Biochemist: A lone histidine sits in the helical site on our target, a DUF3077 domain-containing protein from Pseudomonas.

The target sequence is MTMKLVPDPPASTTRPDSGPTLISFEDQLNSAWDVLSCAYATAYECGDSLHGQQRNLAMAAVHLVAQAQAMLEQMIEHLPKGVGVGEGG

The starting antibody Fv is VH: QVQLQESGPGLVKPSQTLSLTCSFSGFKSSDNRVGIGWIRQPSGKGLEWLAHIFGGKPEFYNPSLKSRLTISKDTSKNQVSLKITSVTAADTAVYFCAHVNLAYGSLDYWGQGTLVTVSS VL: DIQMTQSTSSLSASVGDRVTITCRASQSILMYLNWYQQKPGKAVKLLIYYASNLQSGVPSRFSGSGSGTDYTLTISSLQQEDFATYFCQQGFSFPFTFGQGTKLEIK

Folding the sequences together gives this model.
């Protein structure tokens, strides 16, 4: 039985492979970015209700999430075209 | 080349709604991920952050103005809009849009600004 | 809200001088302190981010330092084009807030 994930297949690939479509590496990076966006919003909401040292720690975490997102954006921007390595779901 | 440009009405009457548009281009990231913020500077005064918006994150507003502000993004046009309702003379300022970098809370690239005067 | 204070509103200096501009936050901002240059009729320019990192395209005569609540911008050898107003800004938490600015006048 073929394991199927629903990724966007690499549109630029012209080489034949009619096998199952896997989540591309780019799609995995984009999904990670989306998860970090949720973490950012959640951590910020939590930290915004805090004071003192607890607020500082929460806001520091919010900034680290944003830094990780910037790293993912750079990786996505510099991906070689057509590289797709799926993670089995 | 990163470019941002503000567009606004120049003159607005008291109690009306002020509408501003920021057009941006030249970013390497997808346009949905480009964060844009608005800052204003009343004549002879300091800078005041108003709001910013990203795709996939909540809008953020300055709490002192939140009830009067609406920020929105049109990714099909690479535009961000800001509306300020019920304006008074206190809203007279040069308005800037800027690229927001949340990693450091910095405003990395700014437009040249557009003057808005609130006068009867 | 975090208040940012630039105690000096105006400075006069000569070309070649070393200039230091100070900025204080009302609470610790953990190095999330940015510096901007504003010239009349020009777009505002980011100079320094995260207290000490030089933005791309900014001359190396600009530097930043500090931690906690106290931060400085230094221009090691003032040039004619450095006449401007300089703002600090905390990027630690919303709302982002700015110092009132320091106007640098070149004699």
């Amino acid at each position: 039985m073929t394991m199927k994930l629903v990724p966007d297949p690499p549109a630029s690939t012209t080489r034949p492979d009619s096998g199952p479509t896997l989540i591309s590496f780019e799609d995995q990076l984009n999904s990670a970015w989306d998860v970090l966006s949720c973490a950012y919003a959640t951590a910020y909401e939590c930290g915004d209700s805090l004071h003192g040292q607890q607020r500082n720690l929460a806001m520091a975490a919010v900034h680290l999430v944003a830094q990780a997102q910037a790293m993912l954006e750079q990786m996505i921007e510099h991906l070689p075209k057509g590289v797709g390595v799926g993670e089995g779901g | 080349q990163v470019q941002l440009q503000e567009s606004g009405p120049g003159l607005v009457k008291p109690s009306q709604t002020l509408s501003l548009t920021c057009s941006f281009s030249g970013f390497k990231s997808s346009d949905n991920r480009v964060g844009i913020g608005w800052i204003r500077q009343p004549s002879g005064k300091g800078l005041e952050w108003l709001a910013h918006i990203f795709g996939g994150k909540p809008e953020f507003y300055n709490p002192s103005l939140k009830s009067r502000l609406t920020i929105s993004k049109d990714t099909s046009k690479n535009q961000v809009s800001l509306k300020i309702t019920s304006v008074t003379a206190a809203d007279t300022a040069v308005y800037f849009c800027a690229h927001v970098n949340l990693a450091y809370g910095s405003l990395d690239y700014w437009g040249q600004g557009t003057l808005v005067t609130v006068s009867s | 809200d975090i208040q940012m204070t630039q105690s000096t509103s105006s400075l006069s200096a000569s070309v070649g001088d070393r200039v230091t501009i100070t900025c204080r936050a009302s609470q610790s901002i953990l190095m999330y302190l940015n510096w901007y240059q504003q010239k009349p009729g020009k777009a505002v320019k980011l100079l320094i981010y995260y207290a000490s990192n030089l933005q791309s395209g900014v001359p190396s005569r600009f530097s930043g330092s500090g931690s906690g609540t106290d931060y400085t911008l230094t221009i090691s050898s003032l040039q004619q084009e450095d006449f401007a107003t300089y703002f600090c800004q905390q990027g630690f938490s919303f709302p982002f807030t700015f110092g009132q600015g320091t106007k640098l006048e070149i004699k």

Structural biologist: Every structure, and every rise or fall in binding, is a computed prediction that no measurement confirms. I label antibody residues heavy or light, numbered sequentially along each chain; unlabelled residues are the target's. Each round mutates the incumbent, the best design so far, and is judged against it.

Biochemist: What does heavy K28S/A103E do?

Structural biologist: It is predicted to impair binding severely. Heavy Lys28 in CDR-H1 rests against Glu77, while heavy Ala103 in CDR-H3 meets His63, Ala66 and Gln67. The variant has no reliable placement; glutamate may crowd that helix.

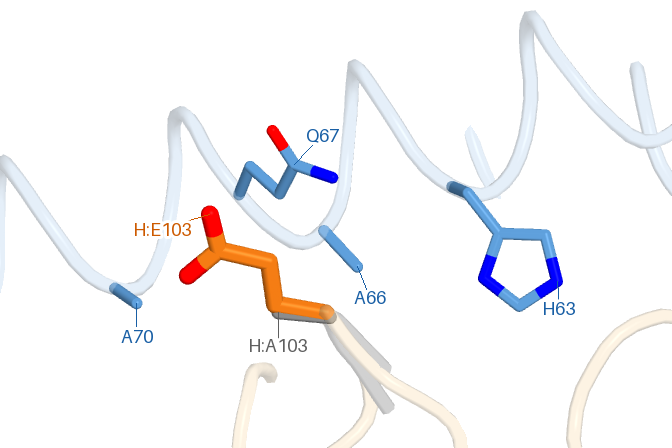
Heavy A103E overlaid on the incumbent's pose near His63, Ala66 and Gln67, with the old side chain gray, the new orange and target residues blue. The close-ups each come from a single predicted structure, whose polar contacts are dashed; the text goes by what most predictions agree on, which may be fewer bonds.

Biochemist: And heavy P58K with light G91K/F94P?

Structural biologist: Computed binding goes up, and all three carry forward. In CDR-H2, heavy Lys58 keeps the Ala41 contact and adds a salt bridge to Glu45. In CDR-L3, light Pro94 retains Tyr44 and reaches Met59 and Arg55, while light Lys91 preserves a backbone hydrogen bond to His63. Heavy Arg33 also pairs with Asp34, though heavy Lys57 loses Ser37 and Gln69. Charge pairing plausibly helps, but no mutation is isolated.

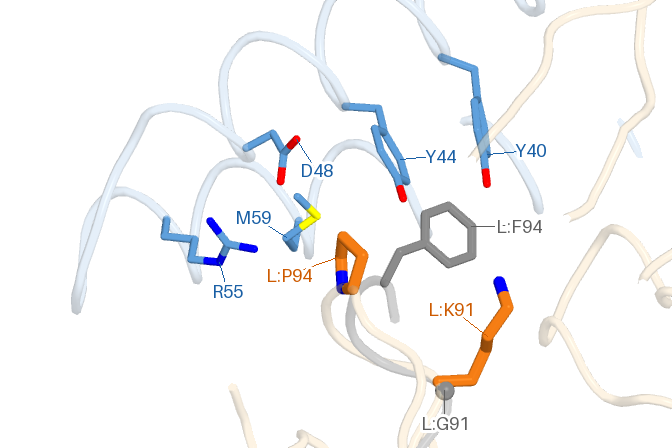
Light G91K/F94P with Tyr44, Arg55 and Met59.

Biochemist: How about heavy R33P/F54L with light F92L?

Structural biologist: Far inferior by the score, with no trustworthy pose. Proline cannot reproduce heavy Arg33's bonds from CDR-H1 to Asn30 and Asp34. The leucines replace two aromatic rings: heavy Phe54 against Tyr40, and light Phe92 against Asn56, Met59 and His63.

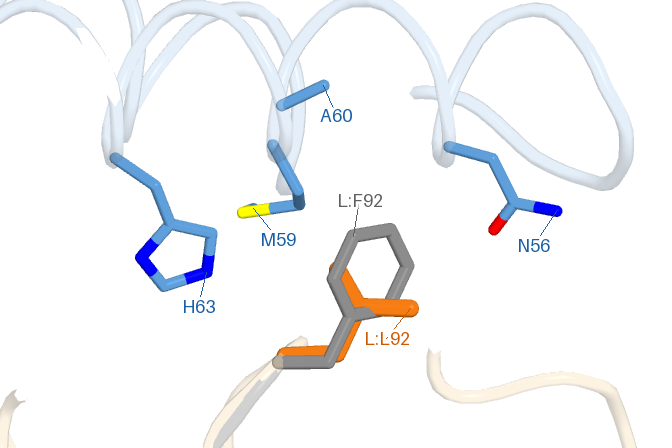
Light F92L superimposed on the incumbent's pose beside Asn56, Met59 and His63.

Biochemist: What comes of heavy G55L/G56L/A103Y?

Structural biologist: Computed binding drops sharply. Both CDR-H2 glycines graze Ser37, and heavy Ala103 skims Ala66, Gln67 and Ala70. There may be no room for three bulky replacements, though the variant's placement is too uncertain to tell.

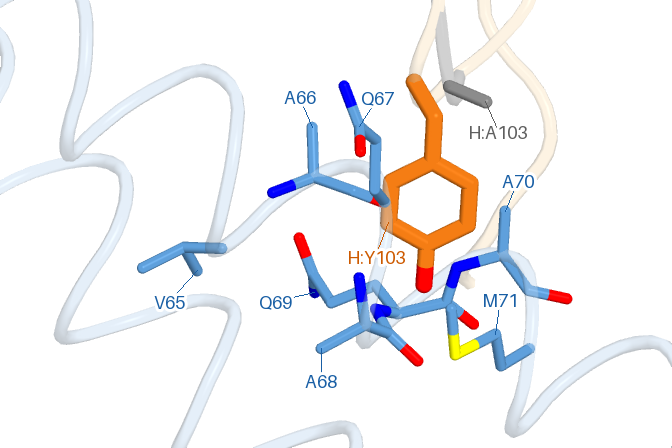
Heavy A103Y overlaid on the incumbent's pose near Ala66, Gln67 and Ala70.

Biochemist: And heavy R33S/A103I?

Structural biologist: That is predicted to diminish binding greatly, and no dependable complex emerges. Serine is probably too short to cover Trp33 and lacks the charge for Asp34, while isoleucine puts a branched side chain close to the helix.

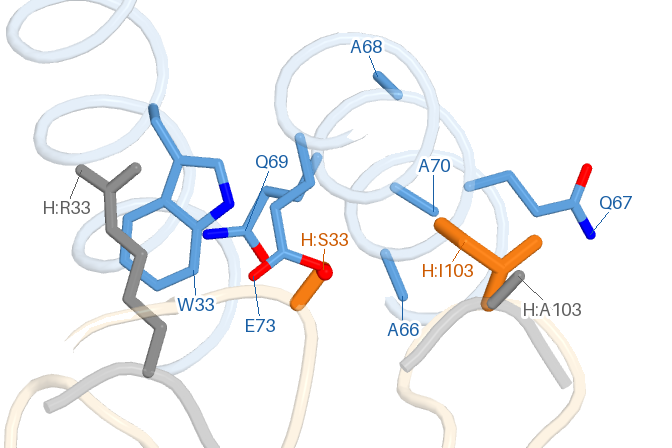
Heavy R33S/A103I laid onto the incumbent's pose with Trp33, Ala66 and Ala70.

Biochemist: What if heavy R33S accompanies light Y32A?

Structural biologist: Computed binding falls steeply, leaving the pose unresolved. Besides the arginine's contacts, this removes the CDR-L1 tyrosine that leans on His63 and hydrogen-bonds to Gln67. Either loss could matter.

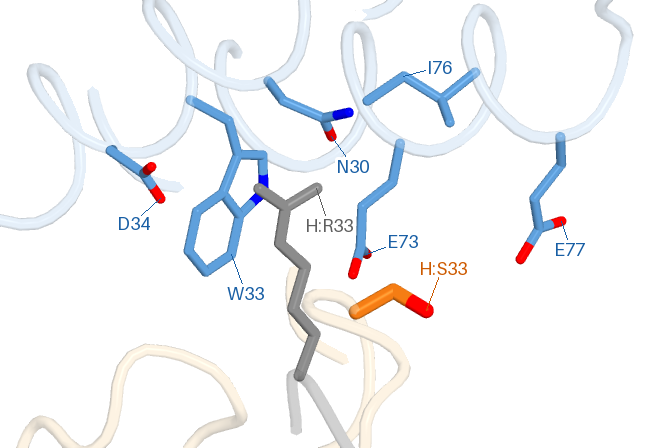
Heavy R33S placed on the incumbent's pose among Asn30, Trp33 and Asp34.

Biochemist: How does heavy S29F with light F92Y fare?

Structural biologist: It is much inferior by the score. Heavy Ser29 in CDR-H1 brushes Glu73, an unpromising neighbor for a hydrophobic ring. An added hydroxyl might also disturb light Phe92's fit against Asn56, Met59 and His63. Without a credible pose, both ideas are conjecture.

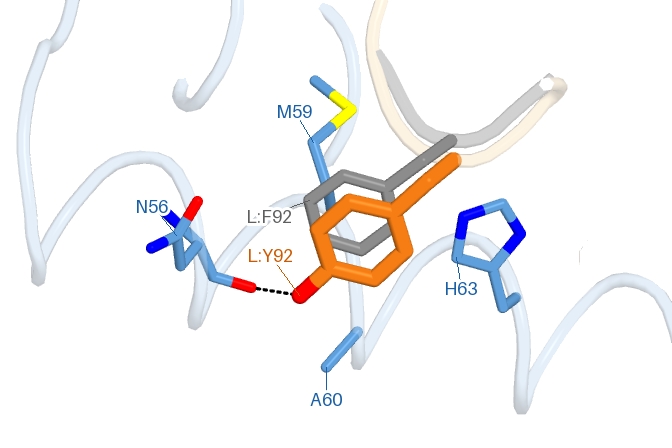
Light F92Y with Asn56, Met59, Ala60 and His63.

Biochemist: And heavy S29K with light S93D?

Structural biologist: The pair is predicted to boost binding and joins the incumbent. Heavy Lys29 turns a glancing contact with Glu73 into a salt bridge. Light Asp93 lies against Arg55 and forms a salt bridge where serine offers a hydrogen bond. Each complements a target charge, so both may contribute.

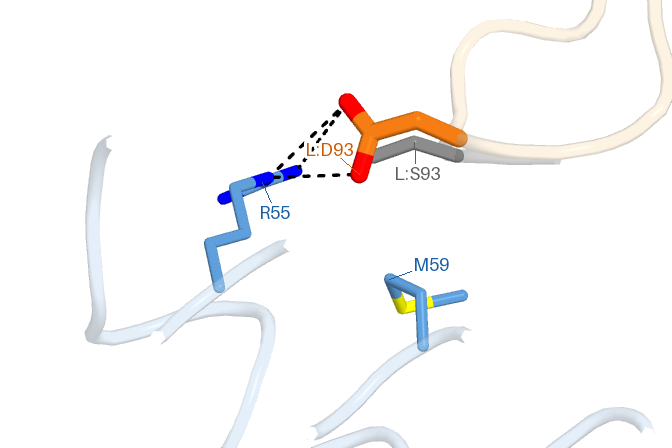
Light S93D beside Arg55 and Met59.

Biochemist: What about heavy R33T with light P94L?

Structural biologist: It is predicted to impair binding strongly. Heavy Thr33 loses Asn30 and Asp34 and only grazes Trp33 and Glu73. Light Leu94 keeps Tyr44 but gives up Met59. The arginine's reach and charge appear hard to replace.

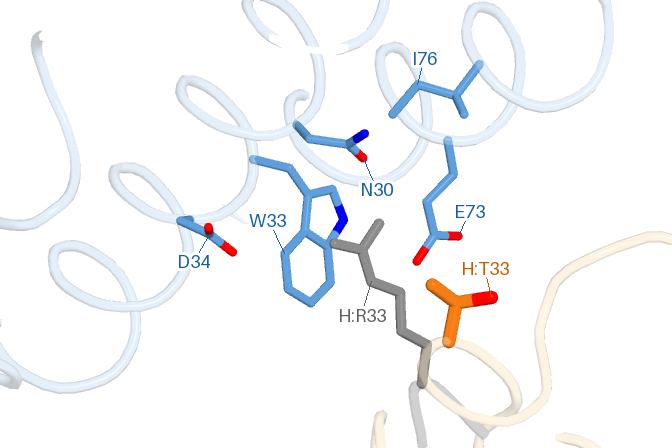
Heavy R33T with Asn30, Trp33, Asp34 and Glu73.

Biochemist: What happens with heavy K28V/L102W?

Structural biologist: Computed binding goes far down. Heavy position 28 has no persistent contact before or after. In CDR-H3, heavy Trp102 trades leucine's Trp33 contact for Tyr40 and hydrogen-bonds to Gln69, but the antibody shifts and light Pro94 leaves Met59. The large ring may disturb the wider fit.

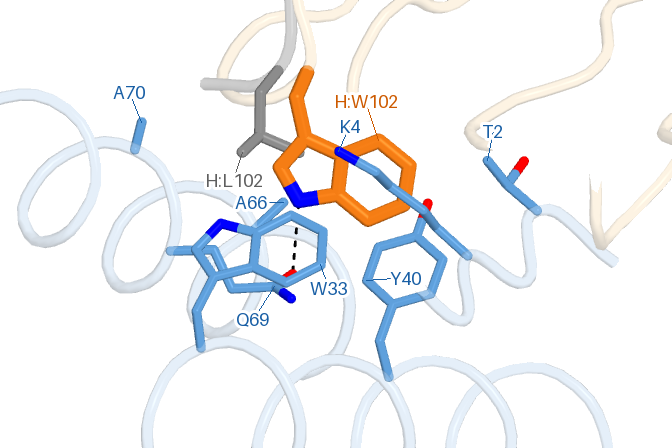
Heavy L102W among Trp33, Tyr40, Ala66 and Gln69.

Biochemist: And heavy F54M/A103T?

Structural biologist: Inferior by the score. Neither residue at heavy position 54 holds a steady contact here. Heavy Thr103 brushes only Ala70, whereas alanine also skims His63, Ala66 and Gln67, suggesting that even modest branching hinders close approach.

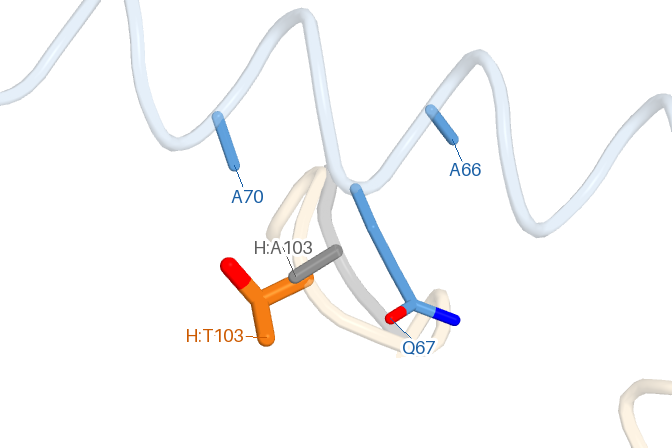
Heavy A103T near Ala66, Gln67 and Ala70.

Biochemist: How about heavy L102F with light P94F?

Structural biologist: This round is predicted to diminish binding. Heavy Phe102 exchanges Trp33 for Tyr40, and light Phe94 keeps Tyr44 without Met59. That echoes the tryptophan variant, although the two mutations cannot be separated.

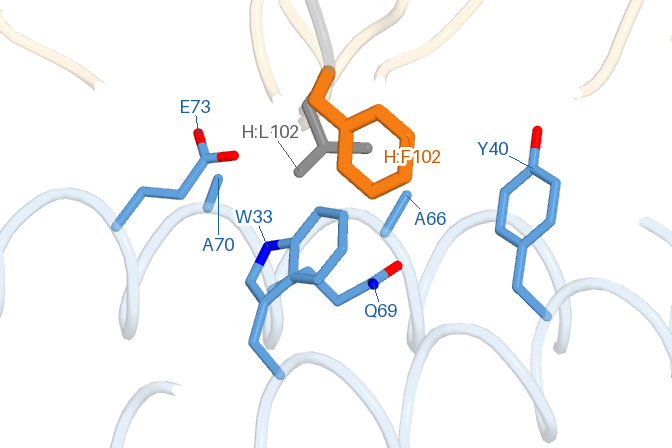
Heavy L102F with Trp33, Tyr40, Ala66 and Gln69.

Biochemist: What of heavy R33I/F54L with light P94N?

Structural biologist: Computed binding goes down a long way. Heavy Ile33 touches Trp33 and Glu73, heavy Leu54 reaches Tyr40, and light Asn94 hydrogen-bonds to Tyr44. Those apparently cannot repay losing Asn30, Met59 and the salt bridges to Asp34 and Glu45.

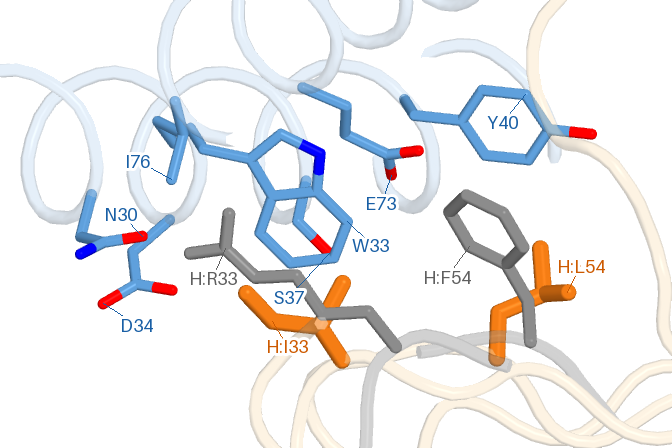
Heavy R33I/F54L with Trp33, Asp34, Tyr40 and Glu73.

Biochemist: And light F92N/D93V?

Structural biologist: These are predicted to impair binding. Light Asn92 hydrogen-bonds to His63 but lacks the ring's broad packing, and light Val93 trades the Arg55 salt bridge for contact with Met59. The Glu45 bridge disappears too. An extra hydrogen bond seems poor compensation.

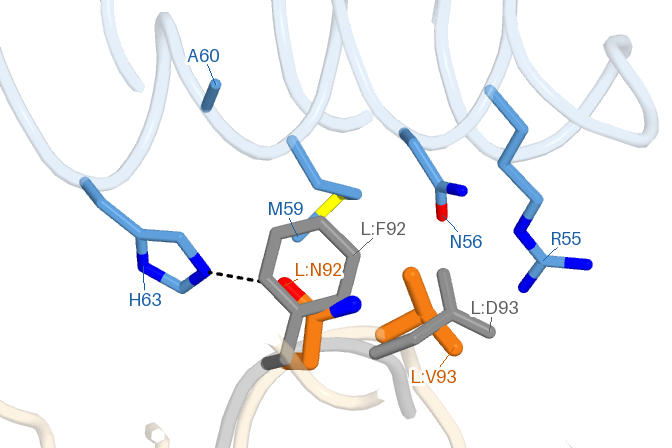
Light F92N/D93V beside Arg55, Asn56, Met59 and His63.

Biochemist: Where does light Y32L/F92L land?

Structural biologist: It is far inferior by the score and cannot be placed with confidence. Both original rings lie against His63. Leucine stays hydrophobic but offers neither a flat face nor a hydroxyl for Gln67, which may explain the loss.

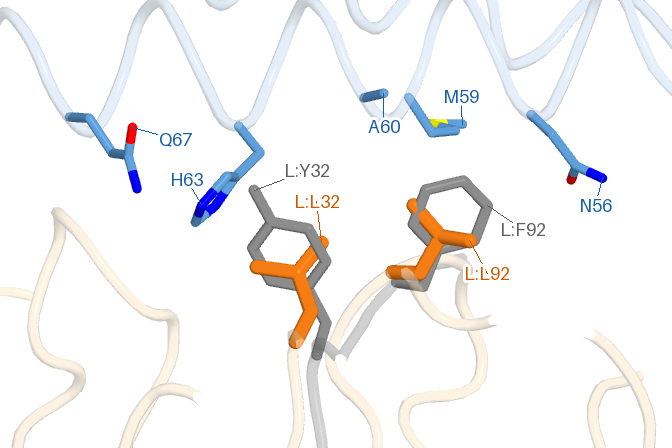
Light Y32L/F92L overlaid on the incumbent's pose near Met59, His63 and Gln67.

Biochemist: What does light Q27H/D93Q do?

Structural biologist: Computed binding goes down. In CDR-L1, light His27 loses glutamine's hydrogen bond to Asn56. Light Gln93 still hydrogen-bonds to Arg55 and adds Met59, but a neutral amide probably suits arginine less than a carboxylate does.

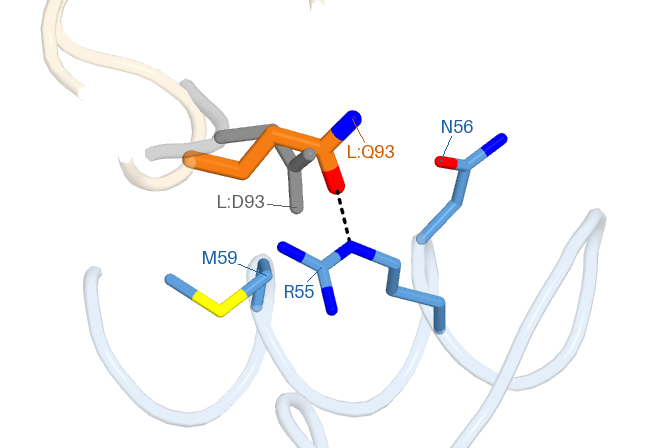
Light D93Q with Arg55, Asn56 and Met59.

Biochemist: And heavy F54M with light K91G?

Structural biologist: This is predicted to improve binding, and both are kept. Their own contacts don't explain it: heavy position 54 still has no steady partner, and light position 91 keeps its backbone bond to His63. However, heavy Leu102 and heavy Ala103 regain backbone bonds to His63, with the leucine moving from Ala66 and Gln69 to Tyr40. Perhaps removing the lysine lets CDR-H3 settle.

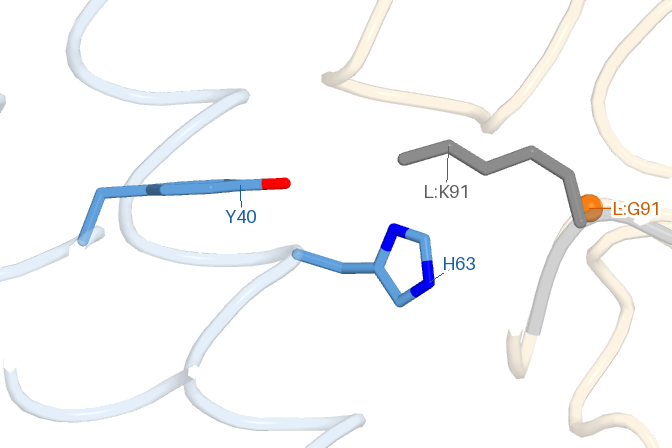
Light K91G near Tyr40 and His63.

Biochemist: Which design is best overall?

Structural biologist: That incumbent, far superior to the start by the score and with a confidently predicted interface. It carries heavy S29K/F54M/P58K and light S93D/F94P, with light Gly91 restored.

Its sequence is VH: QVQLQESGPGLVKPSQTLSLTCSFSGFKKSDNRVGIGWIRQPSGKGLEWLAHIMGGKKEFYNPSLKSRLTISKDTSKNQVSLKITSVTAADTAVYFCAHVNLAYGSLDYWGQGTLVTVSS VL: DIQMTQSTSSLSASVGDRVTITCRASQSILMYLNWYQQKPGKAVKLLIYYASNLQSGVPSRFSGSGSGTDYTLTISSLQQEDFATYFCQQGFDPPFTFGQGTKLEIK

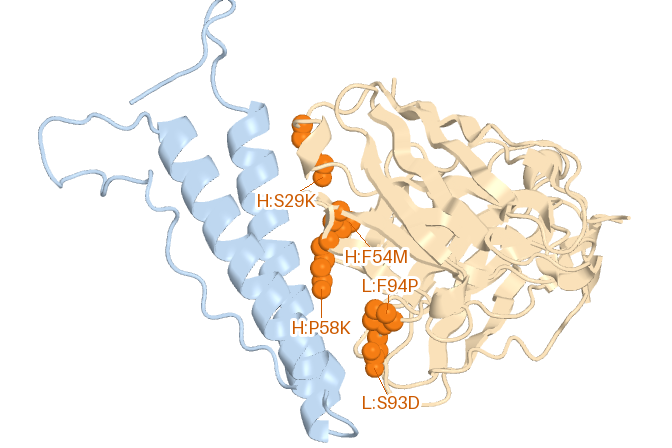
The final complex, with the target pale blue, the antibody pale orange and side chains differing from the start as orange spheres.

Biochemist: So what does this target want from a binder?

Structural biologist: The predictions favor surrounding His63 with aromatic rings from light Tyr32 and light Phe92, plus backbone hydrogen bonds from both CDR3 loops. Around that core, they favor complementary charges: heavy Arg33 for Asp34, heavy Lys29 for Glu73, heavy Lys58 for Glu45, and light Asp93 for Arg55. Compact residues complete the fit, with heavy Ala103 against the helix, heavy Leu102 on Tyr40, light Pro94 on Tyr44, and probably glycine at light 91.

They disfavor replacing heavy Arg33 or either ring, enlarging heavy Ala103, making heavy Leu102 aromatic, and neutralizing light Asp93. Because the mutations always come in groups, each individual preference remains an inference.